# Fitting a nanobody to a hydroxypyruvate isomerase family protein

How does a binder grip a surface made mostly of loops, where charged and polar groups lie among greasy side chains? Covering the greasy parts sheds water favorably, but buried polar groups need new partners. This site on a hydroxypyruvate isomerase family protein from Oceanospirillales poses that problem.

Target sequence: MKLTANLSLMYTERPFLKRFEAARKDGFTAVEIQFPYDTPLADVQRALNDAGQRCVLINVPAGDLMQGGEGLAAVPGKQAEYAASLVECLAYARALKVSCVNVLPGRCNDENQKVFYLDTFKKNLVKTAETLAPFGITTTFEAINTRDMPGFLISSSQHMFDIIQELGKPDIIKAQFDVYHMALMGEDVCDVITRNADHIGHIQFADTPDRGEPGTGNLDFHAIFQAIETSGYKGWVGAEYKPTQLTSKTLGWKNELASAVAQCS

Starting nanobody, the first lead: QWQLVESGGGLVQAGGSLRLSCTASGFTFSIARMGWYRQTAGNEREWVAFIMPGGYANYADSVKGRFTISRDNAKNTVYLQMNSLKPEDTAVYYCAADIWLFDSKFHWGQGTPVTVSS

Predicted complex (target, then binder):
């Protein structure tokens, strides 16, 4: 199982550029970053090189999504702004040599407009995948739970897989499957991973309901890690949680992962 | 537009108690991890406690058993009950919030000073 640490949610007790070394000292040789764009690219590259790490995933810039807005990717009339964001993303994605770029669908606050938002999103998603595929970069998109993100456009794993099937580009468009989000929506995450491994490009995990480290909530991570290991999924698996204390003291789940993987042999 | 406003600091005798409060606005408090840090002159901020949205709490070893963090999501308020205070607890206490989305830094209050006299 190939692990990453999400440096946007973890190690946040440190300034961003100091998180790389902290994660390396804890044994993470790969990281993921949601939005590196507020840091000069050369500084991110230097931090990765100094820590002997690779960055496997970034998101396309999402506009006002982080401030409670609708974002960019699905909003009719914002296609030019989305295209500009994709240009910036591509520069970082190539220089950092990422495996995946994730597209956040965003919010739609008006139920009557959802069909138009989905149409816009699908068109931008295809354009993104066709832009990134020549560089060997997989495009993902993510369903997010509606408790944390009211009005989020895509909020189930089945909706993600229906879109992938509709678009007919399964080699370059895959799901980003976040165990926390889909478990919070009531899905059987082990079953979903097992049935859909070929359509998943990136997996993330945290415990429910508070998004803490494995062991702080209701999920059976022994079963989840076994489901990932036996599913045929070959991609990265990202720890993306809000630590209940200093991050380095929250890594006991690595022992559970090692145990779960050993039992699959 | 978010704000964190601490209150309840002051001067107290060793062995005494204080209750700090931090009222939050401008973000969805109910999904935020909340915390307290403290700082003495010439030193880095030191973690004191975190409380998760659902109430799960953790403490630094130096305060465990003496301090209790709690939250009232209806009032957008986090508390730090400090009992059995020692002169070593003298510091400026800062409320902190970690808003889940994309915050690469904690959001901080302005701090409330606590002095524990011997």
């Amino acid at each position: 199982m190939k692990l990453t640490a999400n440096l946007s949610l973890m190690y946040t007790e440190r300034p961003f550029l100091k998180r790389f070394e902290a994660a390396r000292k804890d044994g993470f040789t790969a990281v993921e970053i949601q939005f590196p764009y507020d840091t000069p690219l050369a500084d991110v590259q230097r931090a990765l090189n100094d820590a002997g790490q690779r960055c496997v995933l970034i998101n396309v810039p999402a506009g006002d999504l982080m401030q409670g807005g609708e974002g960019l990717a699905a909003v009719p009339g914002k296609q030019a702004e989305y295209a500009a964001s994709l240009v910036e993303c591509l520069a970082y994605a190539r220089a950092l040599k990422v495996s995946c770029v994730n597209v956040l669908p965003g919010r739609c606050n008006d139920e009557n407009q959802k069909v138009f938002y989905l149409d816009t999103f699908k068109k931008n998603l295809v354009k993104t995948a066709e832009t990134l595929a020549p560089f060997g970069i997989t495009t993902t998109f993510e369903a997010i739970n509606t408790r944390d993100m009211p009005g989020f456009l895509i909020s189930s794993s089945q909706h993600m897989f229906d879109i992938i099937q509709e678009l007919g580009k399964p080699d370059i468009i895959k799901a980003q499957f976040d165990v926390y989000h889909m478990a919070l929506m009531g899905e059987d995450v082990c079953d979903v991973i097992t049935r859909n491994a070929d359509h998943i490009g990136h997996i993330q995990f945290a415990d429910t309901p508070d998004r803490g480290e494995p062991g702080t909530g209701n999920l059976d991570f022994h079963a989840i890690f076994q489901a990932i290991e036996t599913s045929g999924y070959k991609g990265w698996v990202g720890a993306e949680y809000k630590p209940t204390q200093l991050t380095s003291k929250t890594l006991g789940w690595k022992n559970e992962l090692a145990s779960a993987v050993a039992q699959c042999s | 537009q978010w704000q964190l406003v601490e209150s309840g600091g002051g001067l107290v005798q060793a062995g005494g108690s204080l209750r700090l409060s931090c009222t939050a606005s401008g973000f969805t408090f109910s999904i935020a991890r909340m915390g307290w840090y403290r700082q003495t002159a010439g030193n880095e901020r030191e973690w004191v406690a975190f409380i998760m949205p659902g109430g799960y709490a953790n403490y630094a070893d130096s305060v465990k058993g003496r301090f209790t963090i709690s939250r009232d999501n209806a009032k957008n308020t986090v508390y730090l009950q400090m009992n059995s205070l020692k002169p070593e607890d003298t510091a400026v206490y800062y409320c902190a919030a970690d808003i889940w989305l994309f915050d690469s830094k904690f959001h901080w209050g302005q701090g409330t000073p606590v002095t524990v006299s011997s």

All structures and binding effects here are computed predictions, not measurements. Mutations are always in the nanobody, which is numbered sequentially rather than by an antibody scheme.

## 1. R to Y at position 33

Q: In CDR1, R33 hydrogen-bonds to the target's T12 and P243 backbone. Which is predicted to bind more tightly, the Y mutant or the current lead?

A: The lead, by far. The mutant cannot be placed reliably. Tyrosine's rigid ring probably cannot reproduce arginine's flexible reach to those hydrogen-bond partners.

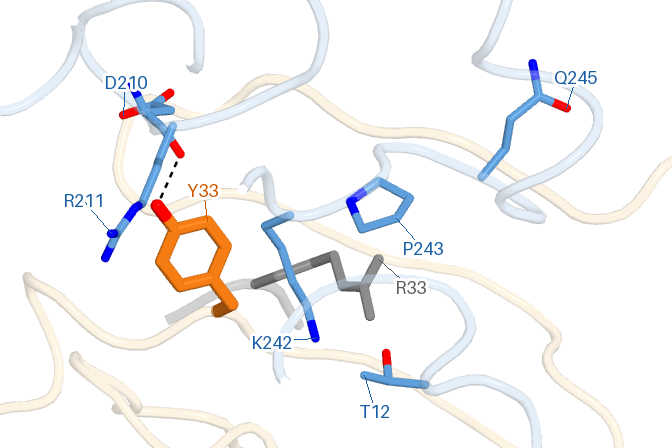
R to Y at position 33, with the old side chain gray, the new orange, and target residues including T12 and P243 blue. These views use one predicted model apiece and draw its polar contacts as dashes; the text follows the consensus of the predictions, so the two can differ.

## 2. M to R at position 52

Q: In CDR2, M52 rests against target D210 and T244. Is R a predicted upgrade?

A: No, a large downgrade, with no dependable binding geometry. Despite the nearby aspartate, this spot may suit methionine's slim, nonpolar chain better than a bulky charged group.

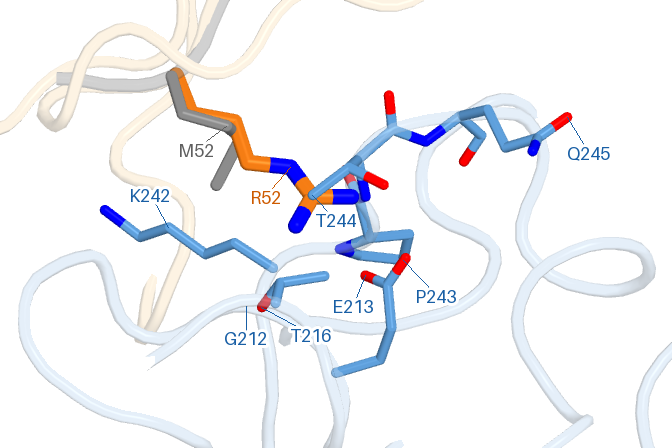
R to the place of M at position 52, overlaid on the earlier pose near target K242 and T244.

## 3. F to I at position 106

Q: In CDR3, F106 lies against target T12 and E13. Is I an expected gain or loss for binding?

A: Seemingly a gain, and this mutant becomes the lead. I106 keeps only the E13 contact. Binder W100 gains packing and a hydrogen bond at target L9, binder F102 trades target Q34 for Q67, and binder P53 and L101 lose contacts. The smaller side chain may let CDR3 resettle.

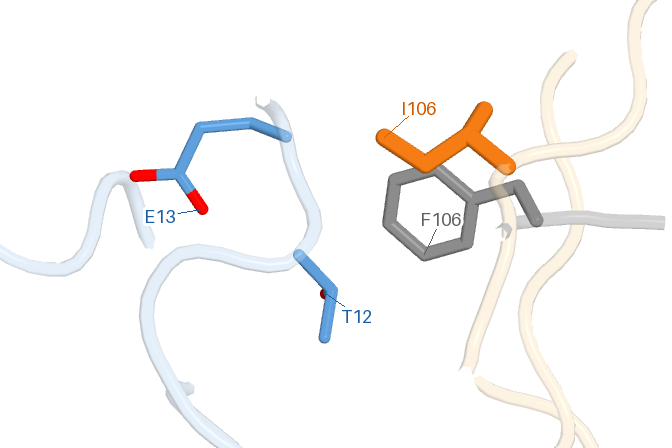
F to I at position 106, beside target T12 and E13.

## 4. N to L at position 58, S to R at position 104

Q: CDR2's N58 hydrogen-bonds to target T244 and touches Q245, while the backbone of CDR3's S104 bonds to target R19. Which should bind more tightly, this double mutant or the current lead?

A: The prediction strongly favors the lead and leaves the mutant's placement uncertain. Leucine cannot make asparagine's hydrogen bond, and arginine may repel target R19. Either could be responsible.

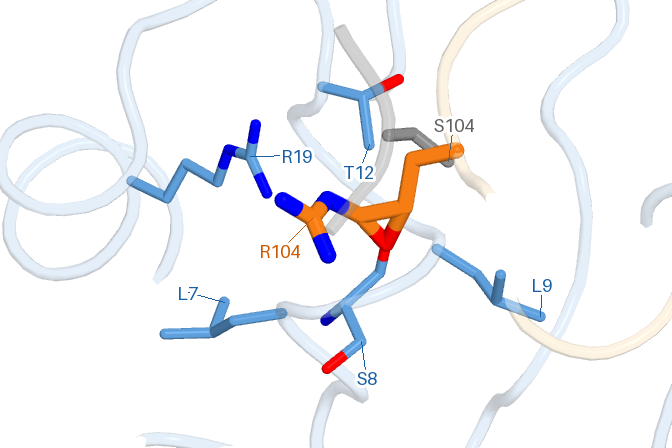
S to R at position 104, near target S8 and R19.

## 5. M to Y at position 52

Q: Binder M52 now sits against target K242 and T244. Is Y an upgrade?

A: No, a steep predicted downgrade, without a convincing fit. Tyrosine is uncharged yet fares poorly like arginine, suggesting that bulk or a polar tip is the shared problem.

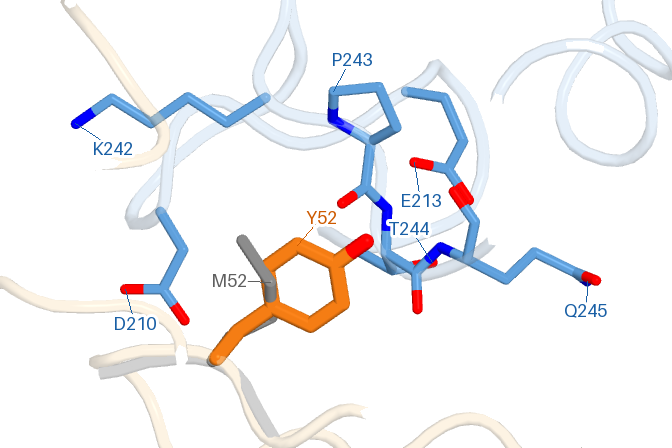
M to Y at position 52, overlaid on the earlier pose near target K242 and T244.

## 6. R to Y at position 33

Q: With I106 in place, binder R33 bonds only to the target's P243 backbone. Is Y a gain or a loss in this setting?

A: A heavy predicted loss, with no settled pose. Arginine seems to matter even without its bond to target T12.

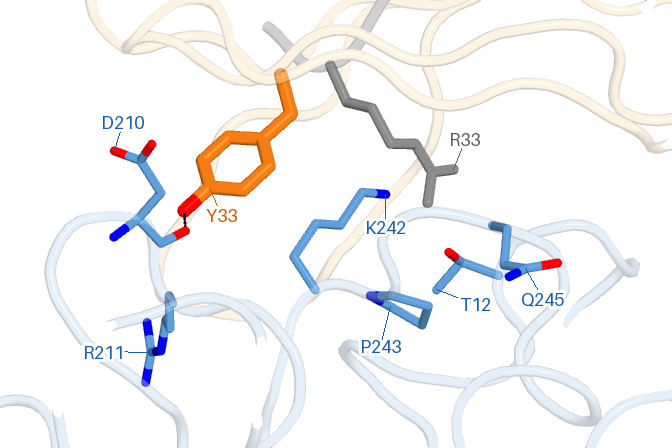
R to Y at position 33, near target T12 and P243.

## 7. F to I at position 50, L to F at position 101

Q: CDR2's F50 covers target T244 and Q245, and CDR3's L101 grazes target M66. Does the mutant or the current lead have tighter modelled binding?

A: The lead, by a wide margin, as the mutant finds no trustworthy position. Losing a flat ring at 50 may spoil packing, or adding one at 101 may crowd the loop. The effects cannot be separated.

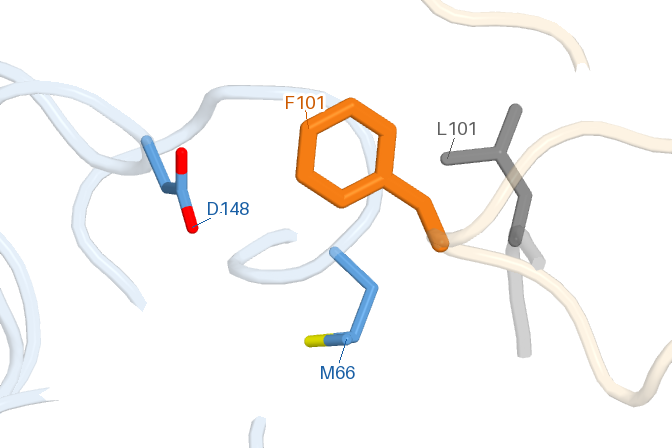
L to F at position 101, overlaid on the earlier pose near target M66 and D148.

## 8. R to L at position 33, L to I at position 101

Q: Binder R33 bonds to the target's P243 backbone, and binder L101 brushes target M66. Is this pair of mutations an upgrade?

A: No, a major computed downgrade, with no reliable complex. The lost arginine is the likelier cause, given the tyrosine mutants at 33, although isoleucine may contribute.

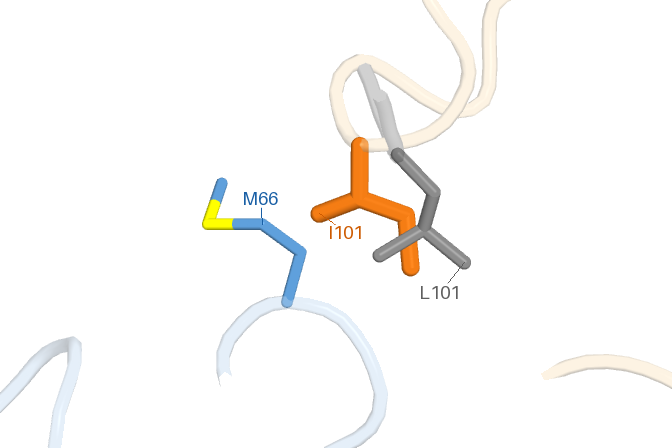
L to I at position 101, overlaid on the earlier pose near target M66.

## 9. R to W at position 33, M to N at position 52

Q: Binder R33 and M52 meet the same target stretch, K242 through T244. Does this mutant gain or lose predicted affinity?

A: It seemingly loses a great deal, and its pose is unresolved. Tryptophan may be too bulky, and asparagine too short and polar, but neither is tested alone.

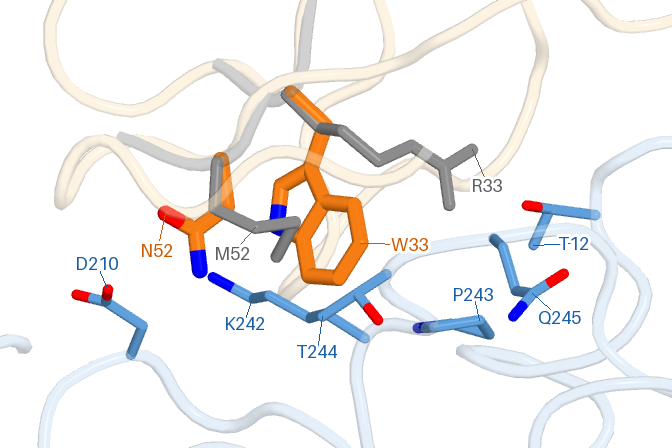
R to W at position 33 and M to N at position 52, overlaid on the earlier pose near target P243 and T244.

## 10. W to L at position 100

Q: CDR3's W100 touches target L9 and K242 and hydrogen-bonds to the L9 backbone. Which is expected to bind more tightly, the L mutant or the current lead?

A: The mutant, which takes the lead. L100 nestles against target D210, R211 and K242, and its backbone bonds to R211. Binder P53, L101 and F102 pick up target D210, D148 and L104, respectively, while some contacts lapse, including binder D98's bond to target T12. Leucine plausibly fits better along the carbon stems of the charged side chains.

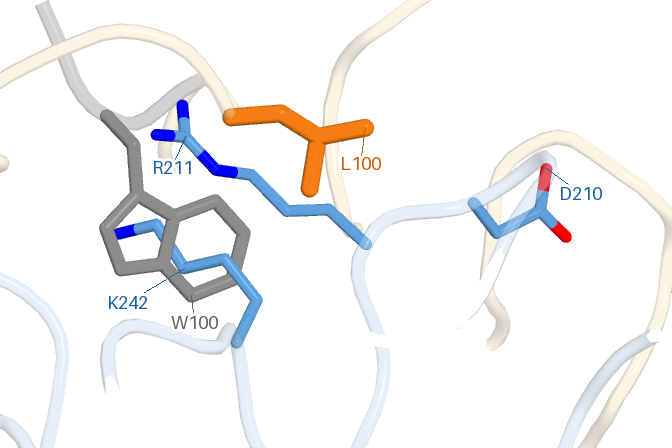
W to L at position 100, with the old binder overlaid on the new pose near target D210, R211 and K242.

## 11. G to S at position 54

Q: CDR2's G54 hydrogen-bonds through its backbone to target D210. Is S an upgrade?

A: Yes, a predicted upgrade, and it is carried forward. Serine keeps the backbone bond and adds its own to D210. A hydroxyl is a good donor to a carboxylate, which probably explains the gain.

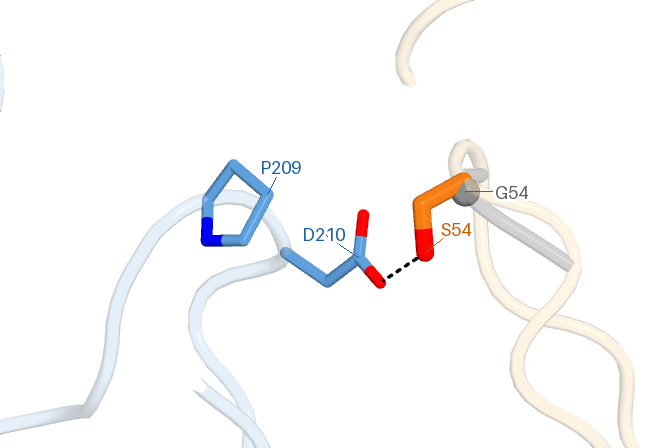
G to S at position 54, beside target P209 and D210.

## 12. I to L at position 31, Y to L at position 56

Q: CDR1's I31 skims target D148, and CDR2's Y56 leans on target T216 and T244. Is this mutant a gain or a loss?

A: A computed gain, so both mutations join the lead. L31 lightly touches target R147 and D148, L56 keeps tyrosine's partners, and binder I99 gains a backbone bond to target K242. That bond may help, but the contacts do not show which mutation matters.

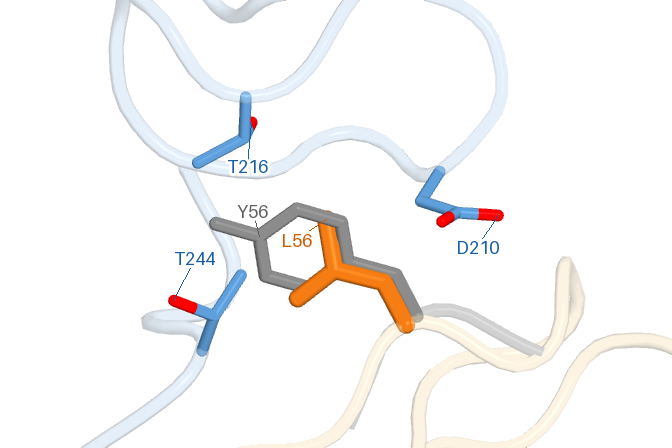
Y to L at position 56, beside target T216 and T244.

## 13. M to R at position 52, I to F at position 106

Q: Binder M52 contacts target D210 and T244, and binder I106 now touches target T12. Which is predicted to hold more tightly, this mutant or the current lead?

A: The lead, by far, with no credible arrangement for the mutant. Arginine is the main suspect, since it fares badly alone, though restoring phenylalanine also reverses an earlier gain.

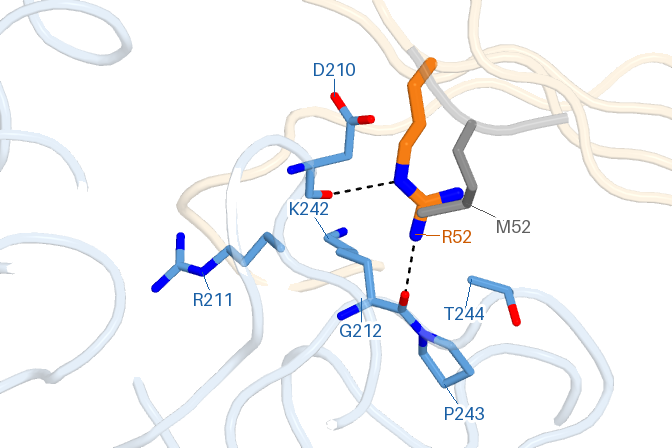
M to R at position 52, near target D210, K242 and T244.

## 14. S to M at position 104

Q: Binder S104 touches target S8 and bonds through its backbone to target R19. Is M an upgrade?

A: No, more of a sidegrade in predicted binding, so the lead keeps serine. Methionine preserves those contacts and reaches target F16. The extra packing may only offset the cost of ordering a flexible chain.

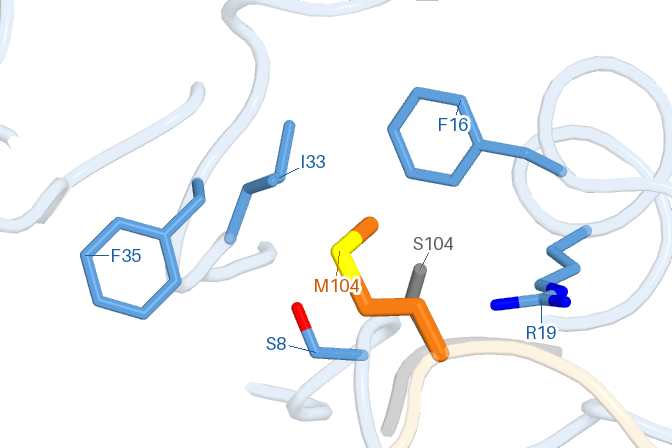
S to M at position 104, near target S8, F16 and R19.

## 15. R to G at position 33

Q: In the current lead, R33 bonds to target T12 and the P243 backbone. Is G a gain or a loss?

A: A large predicted loss, with no well-defined pose. Glycine cannot crowd anything, so the losses at this position probably reflect missing arginine interactions rather than bulk alone.

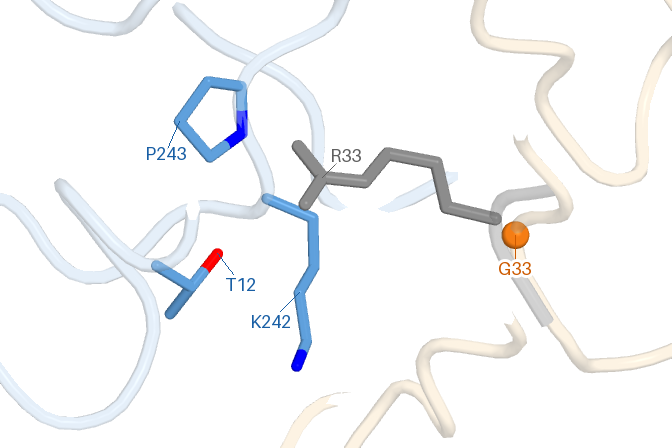
R to G at position 33, near target T12, K242 and P243.

## What this target wants

Mutant 12 is the best overall, with far better predicted binding than the start. It carries L31, S54, L56, L100 and I106.

Final sequence: QWQLVESGGGLVQAGGSLRLSCTASGFTFSLARMGWYRQTAGNEREWVAFIMPSGLANYADSVKGRFTISRDNAKNTVYLQMNSLKPEDTAVYYCAADILLFDSKIHWGQGTPVTVSS

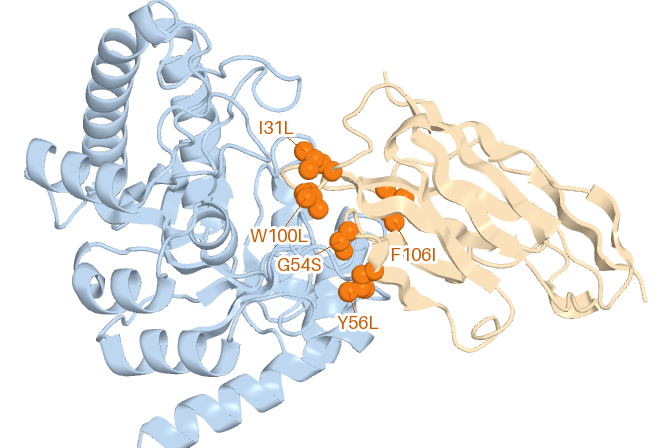
The final complex, with the target pale blue, the binder pale orange, and side chains that differ from the start as orange spheres.

The predictions favor a binder that holds the target's K242–L246 loop, with arginine at 33 for hydrogen bonding and slim, nonpolar methionine at 52. The binder's aromatic W47 and F50 and polar N58 also line this loop, and its D98 forms a salt bridge with target K242, though none of these is tested alone.

They also favor a small hydrogen-bond donor at binder position 54, facing target D210, and aliphatic side chains over aromatic ones at 100 and 106. Leucines at 31 and 56 are supported only as a pair. Binder F102, never varied, covers the target's greasy M66, L104, I144 and M149, while binder position 104 bonds through its backbone and accepts serine or methionine.

The predictions argue most clearly against replacing binder R33 or putting arginine or tyrosine at 52. They also disfavor combining L58 with R104, or I50 with F101.